# Substitutions in a minibinder for a Shimia phosphatase family protein

The target is a protein-tyrosine phosphatase family protein from unclassified Shimia.

Target sequence: MTQEFKIYPCAVSDGQLALSPAPGAARPLAEALEAISNWGAQHVVSLTEESEMMALGMQSLGDGLTRLGIHWIHVPIADFDIPNAAQTERWAVIEAQLLQALKAGERVLVHCRGGCGRSGMMVLKLMMAVGEAPEGALARLRAIRRCAVETDAQMSWATGGLIQTV

Starting binder sequence: MTEEERKEVVELLIKIRDFLKENKDLLEDEKLYELFEEKFGVEVLSGGFDPEERVLFISFRDEKGNLYFLTFNADTDEVKALVLPKRN

The predicted pose of the binder on its target:
């Protein structure tokens, strides 16, 4: 079942970077939008696929955020997966914009369905992009959201590292 | 990373797994990290053992500058590592 909607923020650069489960899935979308606005988000990145958003009743999330003056960015990624080549290329541009926003003291929310795998992957990628040491970034992220980064592929994509099991 | 470098990583991880399997009595003992450094010629940066999950975590740097984030599961003997090449 869908987890309670909660925003999990951490200080990154001069701003705030947060992850959450899908807005509106566990509570009415209007209440989730209010929580996002009250937290002071300037940018919201949705990683859920369009079919997921329809199934969760979130089709109007983007319009709702826009009415609140919040910049909405939609980068659909399959659950438990990583960005494909086109999405990775697009993310490089989005990443640069979000780094500037964080440096300016702004607040960025990244959500997927559960606020764990896809969101954790993209948040870790951003933390490393601002220059955080890898060992500290992951530990800090998981102290705030224990389930952050669910698969080895997600870890490798976010860090650029090789995962090896023996 | 080259094929030869990947092979070297696998060989090291197998040796680490065998060492940790044989030293499970030290997983909560800080002496483990000094022995680990001596055995493998590496610099341990951090470590800890989660007694509820029974997982040991060690981060270390090898002599080539590669950074390892390694876990050892004391129940399955599985070693998993994230290996980051030397940063510029």
């Amino acid at each position: 079942m869908t987890q309670e909607f909660k925003i999990y923020p951490c200080a990154v650069s001069d701003g705030q970077l947060a992850l959450s489960p899908a807005p509106g899935a566990a509570r009415p979308l209007a209440e989730a939008l209010e929580a996002i606005s009250n937290w002071g988000a300037q940018h919201v990145v949705s990683l859920t696929e369009e079919s997921e958003m329809m199934a969760l009743g979130m089709q109007s999330l983007g319009d709702g955020l826009t009415r609140l003056g919040i910049h909405w960015i939609h980068v659909p990624i399959a659950d438990f997966d990583i960005p494909n080549a086109a999405q990775t290329e697009r993310w490089a541009v989005i990443e640069a914009q979000l780094l500037q926003a964080l440096k300016a003291g702004e607040r960025v929310l990244v959500h997927c369905r559960g606020g764990c795998g896809r969101s954790g992957m993209m948040v870790l990628k951003l933390m490393m992009a601002v220059g955080e040491a890898p060992e500290g970034a992951l530990a800090r992220l998981r102290a705030i959201r224990r389930c952050a980064v669910e698969t080895d592929a997600q870890m490798s994509w976010a860090t650029g590292g090789l995962i090896q099991t023996v | 990373m080259t094929e030869e470098e990947r092979k070297e990583v696998v060989e090291l991880l197998i040796k680490i797994r065998d060492f940790l399997k044989e030293n499970k009595d030290l997983l909560e003992d800080e002496k483990l990290y000094e022995l680990f450094e001596e055995k493998f010629g590496v610099e341990v940066l951090s470590g800890g053992f989660d007694p509820e999950e029974r997982v040991l975590f060690i981060s270390f740097r090898d002599e080539k500058g590669n950074l390892y984030f390694l876990t050892f599961n004391a129940d399955t003997d599985e070693v998993k590592a994230l290996v980051l090449p030397k940063r510029n």

Every structure and binding effect described here is computed, not measured.

## Leu13Gln, Lys80Arg and Leu84Asn

With Leu13Gln, Lys80Arg and Leu84Asn, predicted affinity is far lower than that of the reference, the best design so far (here, the starting binder). In the reference, Leu13 rests against target Gln164 and Val166, Lys80 forms a salt bridge with target Asp152, and Leu84 meets target Pro134 and Thr159. The candidate has no reliable placement. Making both leucines polar may weaken their packing, but the three effects cannot be separated.

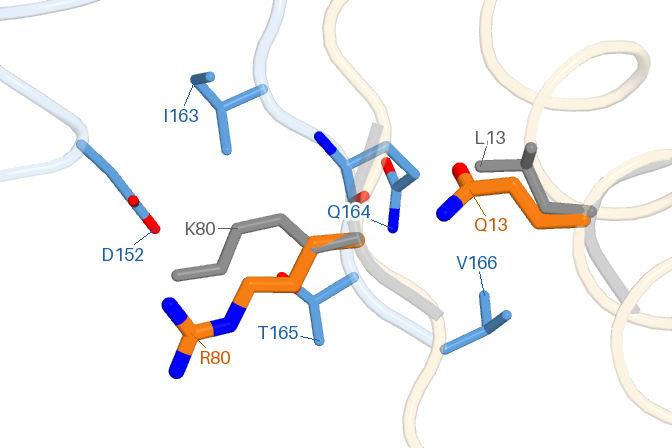
Lys80Arg and Leu13Gln overlaid on the reference pose near target Asp152 and Ile163 to Val166, with old side chains gray, new ones orange and target residues blue. Dashes in these pictures mark polar contacts in a single prediction; the discussion ignores those that don't recur across predictions.

## Lys80Gln

Lys80Gln brings a large decline in predicted affinity. Lys80, on the binder's fourth strand, lies against target Ile163 and pairs with Asp152. Glutamine is neutral and cannot form that salt bridge, which may explain why no convincing complex emerges.

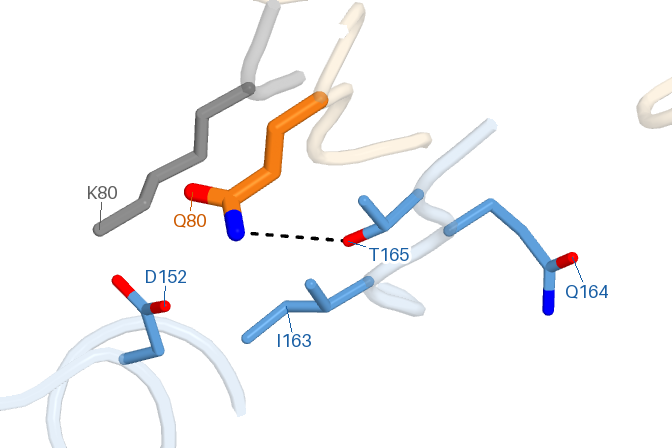
Lys80Gln near target Asp152, Ile163 and Thr165.

## Met1Arg and Leu82Ile

According to the prediction, the Met1Arg and Leu82Ile candidate binds better than the reference. Met1 only grazes target Leu162, whereas arginine lies against it. On the fourth strand, Ile82 keeps target Met155, Gly161 and Ile163, trading Thr159 for Asp152 and Ser156.

Elsewhere, binder Leu45 and Phe57 reach target Glu135 and Leu138 respectively, and binder Arg61 forms a salt bridge with Glu135. The binder's sheet may sit more snugly, though neither substitution can be credited alone. Both are carried forward.

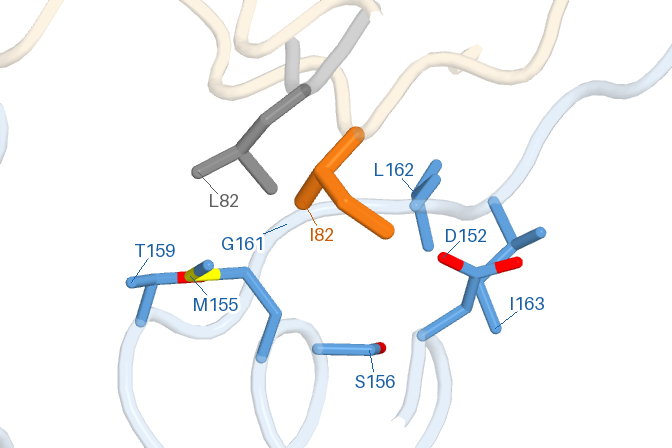
Leu82Ile among target Asp152, Met155, Ser156, Thr159, Gly161 and Ile163.

## Leu13Gln

The binder is changed by Leu13Gln alone, and predicted binding is severely impaired. Leu13, in the first helix, covers target Gln164 and Val166; with glutamine, the binder's position becomes uncertain. A nonpolar side chain seems necessary to shelter this end of the target's strand.

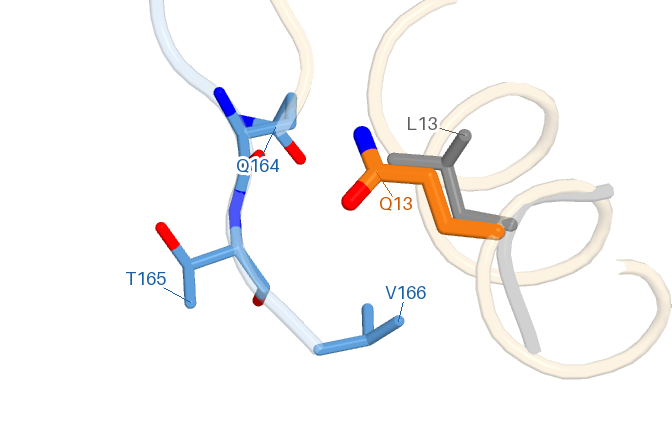
Leu13Gln overlaid on the reference pose beside target Gln164, Thr165 and Val166.

## Phe69Ser, Asp77Glu and Glu78Asp

The Phe69Ser, Asp77Glu and Glu78Asp candidate has far lower computed affinity. In the reference, Phe69 on the third strand spans target Pro134, Glu135 and Leu138, Asp77 skims target Val166, and Glu78 meets target Thr165. No dependable pose remains. Losing the aromatic ring is a plausible cause, although the acidic swaps also alter side-chain reach.

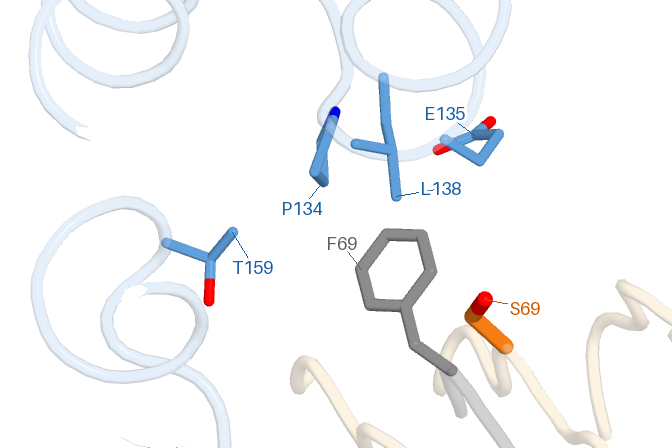
Phe69Ser facing target Pro134, Glu135 and Leu138.

## Leu13Glu, Leu67Gly and Phe69Tyr

For Leu13Glu, Leu67Gly and Phe69Tyr, the prediction is a steep decline in affinity. The binder finds no well-defined position. Glutamate puts a charge where leucine covered target Val166, glycine removes a side chain resting on target Pro134 and Glu135, and tyrosine adds a hydroxyl to the ring over that same helix. The earlier glutamine result makes binder position 13 a suspect, so tyrosine cannot be judged separately.

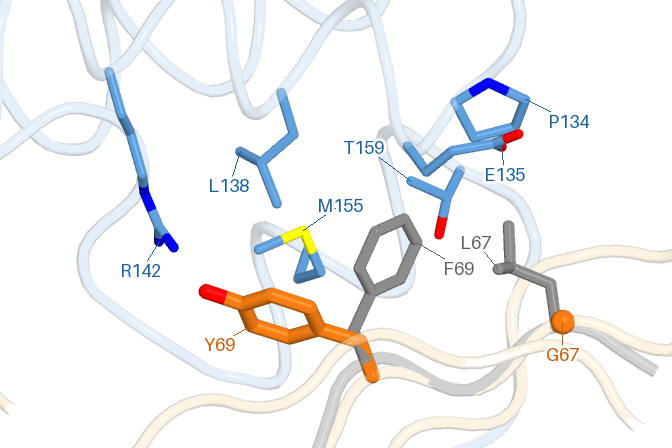
Phe69Tyr and Leu67Gly overlaid on the reference pose near target Pro134, Glu135 and Leu138.

## Ser59Thr

The Ser59Thr candidate is predicted to bind better than the reference. Ser59, on the second strand, has no lasting contact with the target. Threonine just brushes target Glu135, while binder Phe57 loses target Leu138. These contacts hardly explain the gain; threonine's preference for strands may help steady the sheet. Thr59 is carried forward.

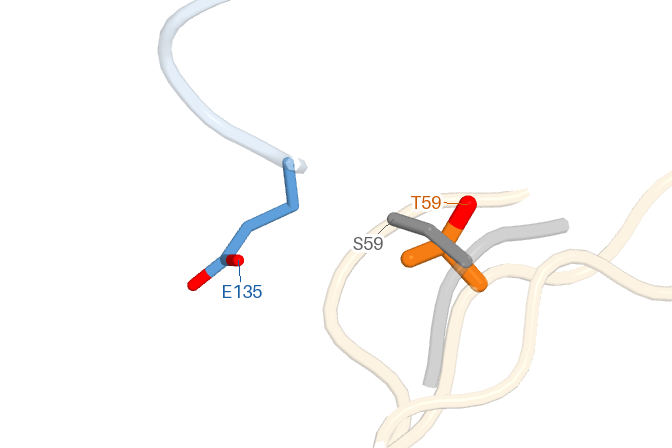
Ser59Thr beside target Glu135.

## Val10Glu, Ser46Arg and Val83Ile

Val10Glu, Ser46Arg and Val83Ile together enhance predicted binding. Arg46 reaches from the first strand to target Ala139, a contact serine does not make. Glu10 touches target Gln164 and Val166 as lightly as valine does, and Ile83 preserves the main-chain hydrogen bond with target Leu162.

Binder Arg1 and Arg6 also gain hydrogen bonds to target Gln164, the latter involving backbone, while Ile82 loses target Ser156. The added contacts may account for the improvement, but no substitution is isolated. All three join the reference.

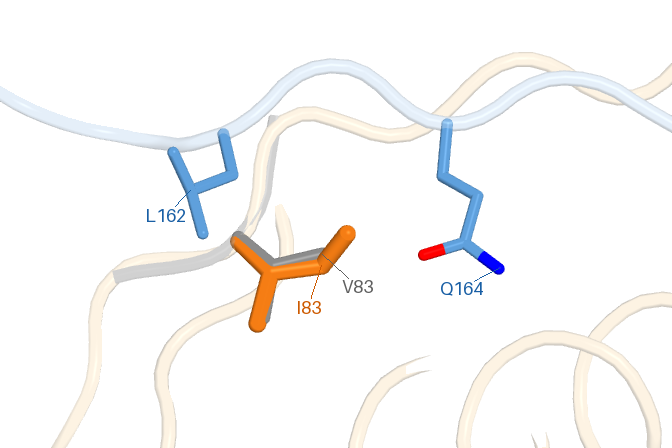
Val83Ile alongside target Leu162 and Gln164.

## Pro85Leu

With Pro85Leu, modelled affinity is much lower. Pro85 sits in the loop after the fourth strand and makes no consistent target contact, yet the candidate cannot be placed reliably. Contacts offer no explanation. Proline restricts the backbone, so it may hold the end of the binding strand in shape.

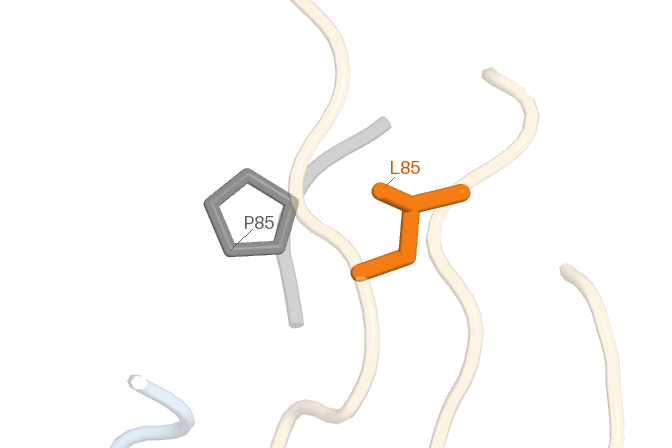
Pro85Leu overlaid on the reference pose, with no target residue close enough to draw.

## Glu10Val, Leu27Phe and Leu84Phe

Glu10Val, Leu27Phe and Leu84Phe produce a large decline in expected affinity. Val10 settles against target Gln164, binder position 27 stays off the interface, and Phe84 keeps leucine's partners, target Pro134, Thr159 and Gly161. However, binder Arg1 leaves target Leu162, and both Arg1 and Arg6 lose their hydrogen bonds to Gln164. Those losses may matter, but their source is unresolved.

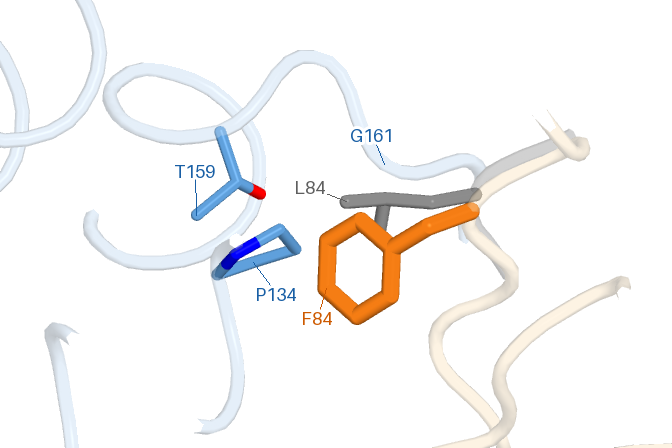
Leu84Phe against target Pro134, Thr159 and Gly161.

## Val9Ile and Pro85Leu

According to the prediction, the Val9Ile and Pro85Leu candidate binds far worse. Val9, in the first helix, rests on target Gln164 in the reference, but the candidate yields no trustworthy pose. Pro85Leu does the same alone, so this says little about the larger isoleucine.

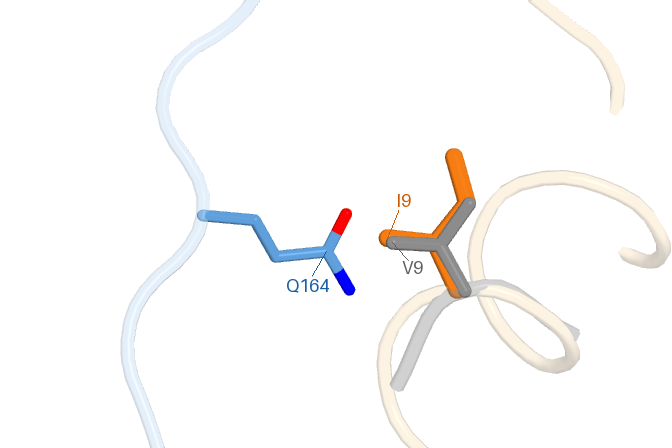
Val9Ile overlaid on the reference pose near target Gln164.

## Thr59Ala, Leu67Tyr and Val79Leu

The binder is changed by Thr59Ala, Leu67Tyr and Val79Leu, and predicted binding is greatly impaired. Leu79 retains valine's packing and main-chain hydrogen bond with target Val166. Ala59 lies against target Glu135, but Tyr67 loses that residue and keeps only Pro134. Binder Arg61 loses its salt bridge to Glu135, and Ile82 leaves target Asp152. The sheet may fit the target's helices less well, through any of the substitutions.

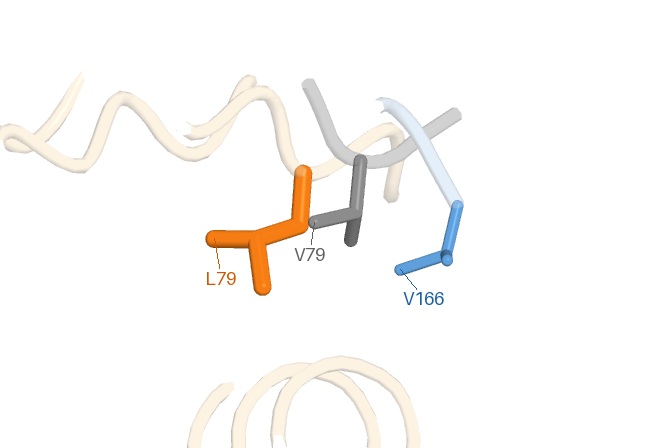
Val79Leu beside target Val166.

## Arg6Ser, Arg17Ser and Leu67Arg

The Arg6Ser, Arg17Ser and Leu67Arg candidate has lower predicted affinity. In the reference, the two helical arginines engage target Gln164 and Val166; neither serine keeps a steady contact. The binder adopts a different pose, with Arg67 grazing target Ala104 in place of leucine's Pro134 and Glu135. Shortening two side chains and putting charge on a packing position may together disfavor the original arrangement.

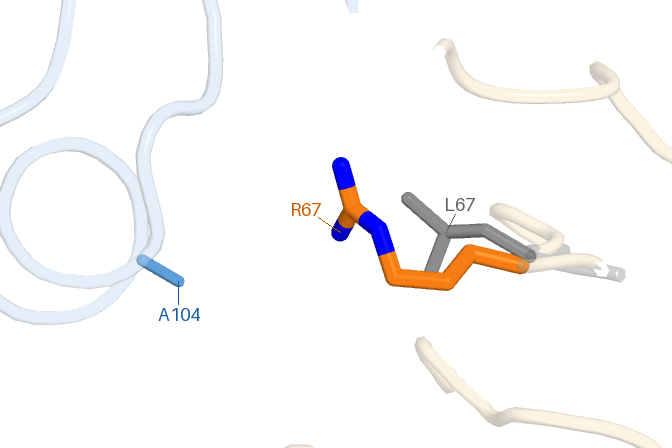
Leu67Arg near target Ala104, with the previous binder overlaid on the new pose.

## Leu84Phe

On its own, Leu84Phe causes a large decline in computed affinity. Phenylalanine, on the fourth strand, still meets target Pro134, Thr159 and Gly161. Binder Thr59 moves closer to target Glu135, but Leu45 loses it and Ile82 loses target Asp152. The ring may be too bulky, displacing the sheet. A side chain can keep all its partners and still fit less well.

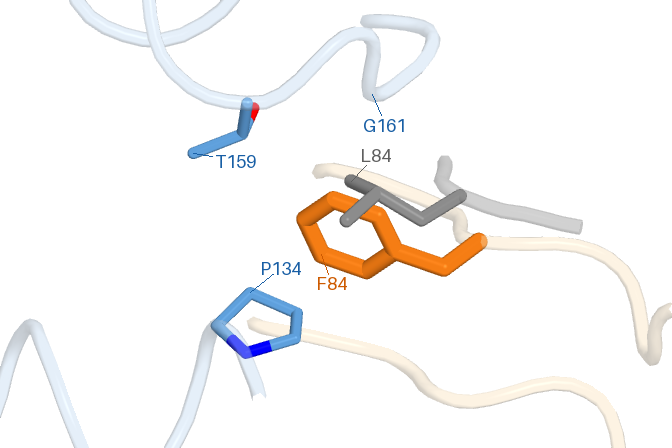
Leu84Phe among target Pro134, Thr159 and Gly161.

## Ile82Leu and Leu84Phe

The Ile82Leu and Leu84Phe candidate is predicted to bind far worse. Leu82 keeps target Met155 and Gly161 but exchanges Asp152 for Ile163, while Phe84 retains leucine's partners. Binder Thr59 and Lys80 gain packing on target Glu135 and Asp152 respectively, but binder Leu45 and Arg61 lose Glu135, and Leu67 loses target Pro134. Restoring the starting leucine evidently does not make room for the ring.

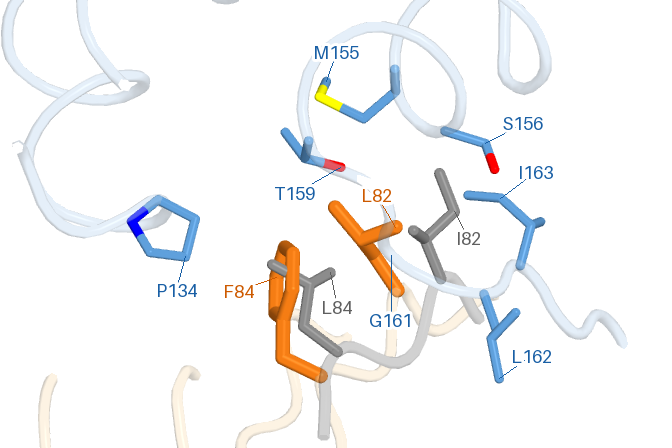
Ile82Leu and Leu84Phe near target Pro134, Met155, Thr159, Gly161 and Ile163.

## Leu45Gln and Val79Ala

Leu45Gln and Val79Ala together severely impair predicted binding. Gln45 makes only glancing contact with target Glu135, where leucine lay firmly. Ala79 keeps the main-chain hydrogen bond to target Val166 but no longer packs against it, and binder Arg1 and Arg6 lose their bonds to target Gln164. Strand pairing seems to need side-chain support, though either substitution could dominate.

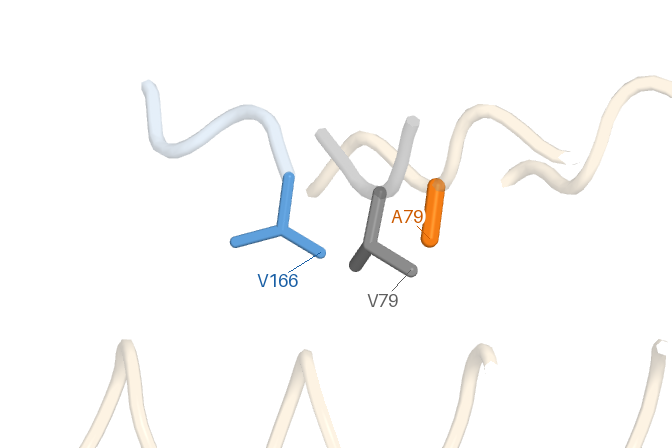
Val79Ala next to target Val166.

## Glu10Lys, Ile82Val and Leu84Met

With Glu10Lys, Ile82Val and Leu84Met, modelled affinity is lower. Lys10 stays at the fringe of the interface, Val82 adds target Ser156, and Met84 loses target Gly161. Binder Ile83 gains contact with target Gln164, while Arg1 loses its hydrogen bond there. These mixed changes do not identify a cause.

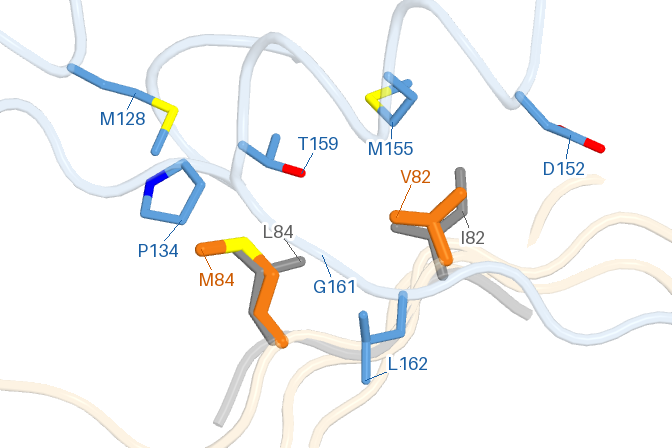
Ile82Val and Leu84Met near target Pro134, Asp152, Met155, Thr159 and Gly161.

## Ile14Leu, Glu22Ala and Leu84Phe

Ile14Leu, Glu22Ala and Leu84Phe give a sharp decline in predicted affinity. Leu14 still meets target Val166, binder position 22 stays away from the target, and Phe84 keeps leucine's partners. Binder Arg17, Leu67 and Ile82 lose target Val166, Pro134 and Asp152 respectively. Leu84Phe alone could account for the decline, leaving the helix substitutions unjudged.

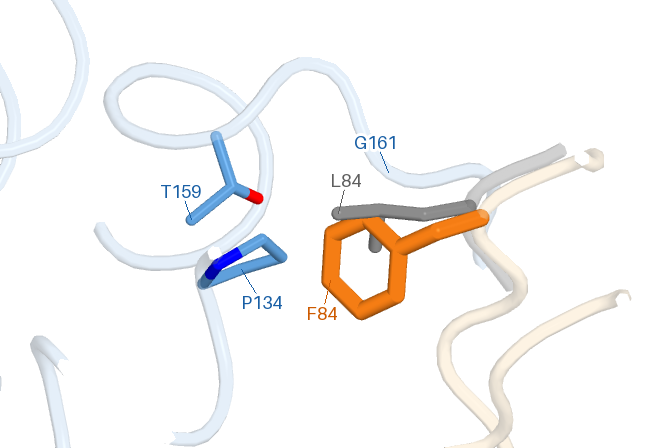
Leu84Phe facing target Pro134, Thr159 and Gly161.

## The final design and what the target wants

The best design carries Met1Arg, Val10Glu, Ser46Arg, Ser59Thr, Leu82Ile and Val83Ile. It is predicted to bind far better than the starting binder, with a well-defined interface.

Final binder sequence: RTEEERKEVEELLIKIRDFLKENKDLLEDEKLYELFEEKFGVEVLRGGFDPEERVLFITFRDEKGNLYFLTFNADTDEVKAIILPKRN

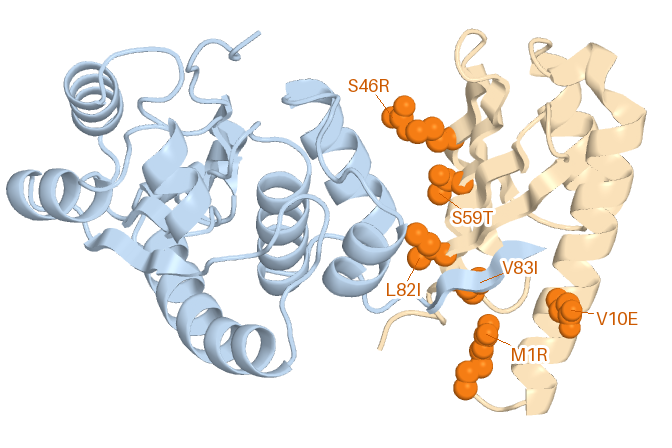
The final complex, with the target pale blue, the binder pale orange and side chains that differ from the start as orange spheres.

The predictions favor a binder that pairs with the target's terminal strand, through the backbones of binder Val79, Ala81 and Ile83 opposite target Val166, Gln164 and Leu162. Nonpolar side chains cover that pairing: Leu13 most clearly, supported by Val9, Ile14 and Val79. Binder Arg1 and Arg6 add hydrogen bonds to target Gln164, and Arg17 lies against Val166.

Against the target's helices, they favor moderately sized aliphatic side chains at binder positions 45, 67, 82 and 84, with Phe69 over target Pro134, Glu135 and Leu138, and Arg46 at target Ala139. Binder Lys80 and Arg61 supply positive partners for target Asp152 and Glu135. Threonine is preferred to serine at binder position 59, perhaps for its effect on the sheet.

The clearest things to avoid in the binder are a polar residue at 13, neutral glutamine at 80, phenylalanine at 84 and leucine in place of Pro85. Preferences at most other positions are less certain, because they rest on modelled contacts or on substitutions made together.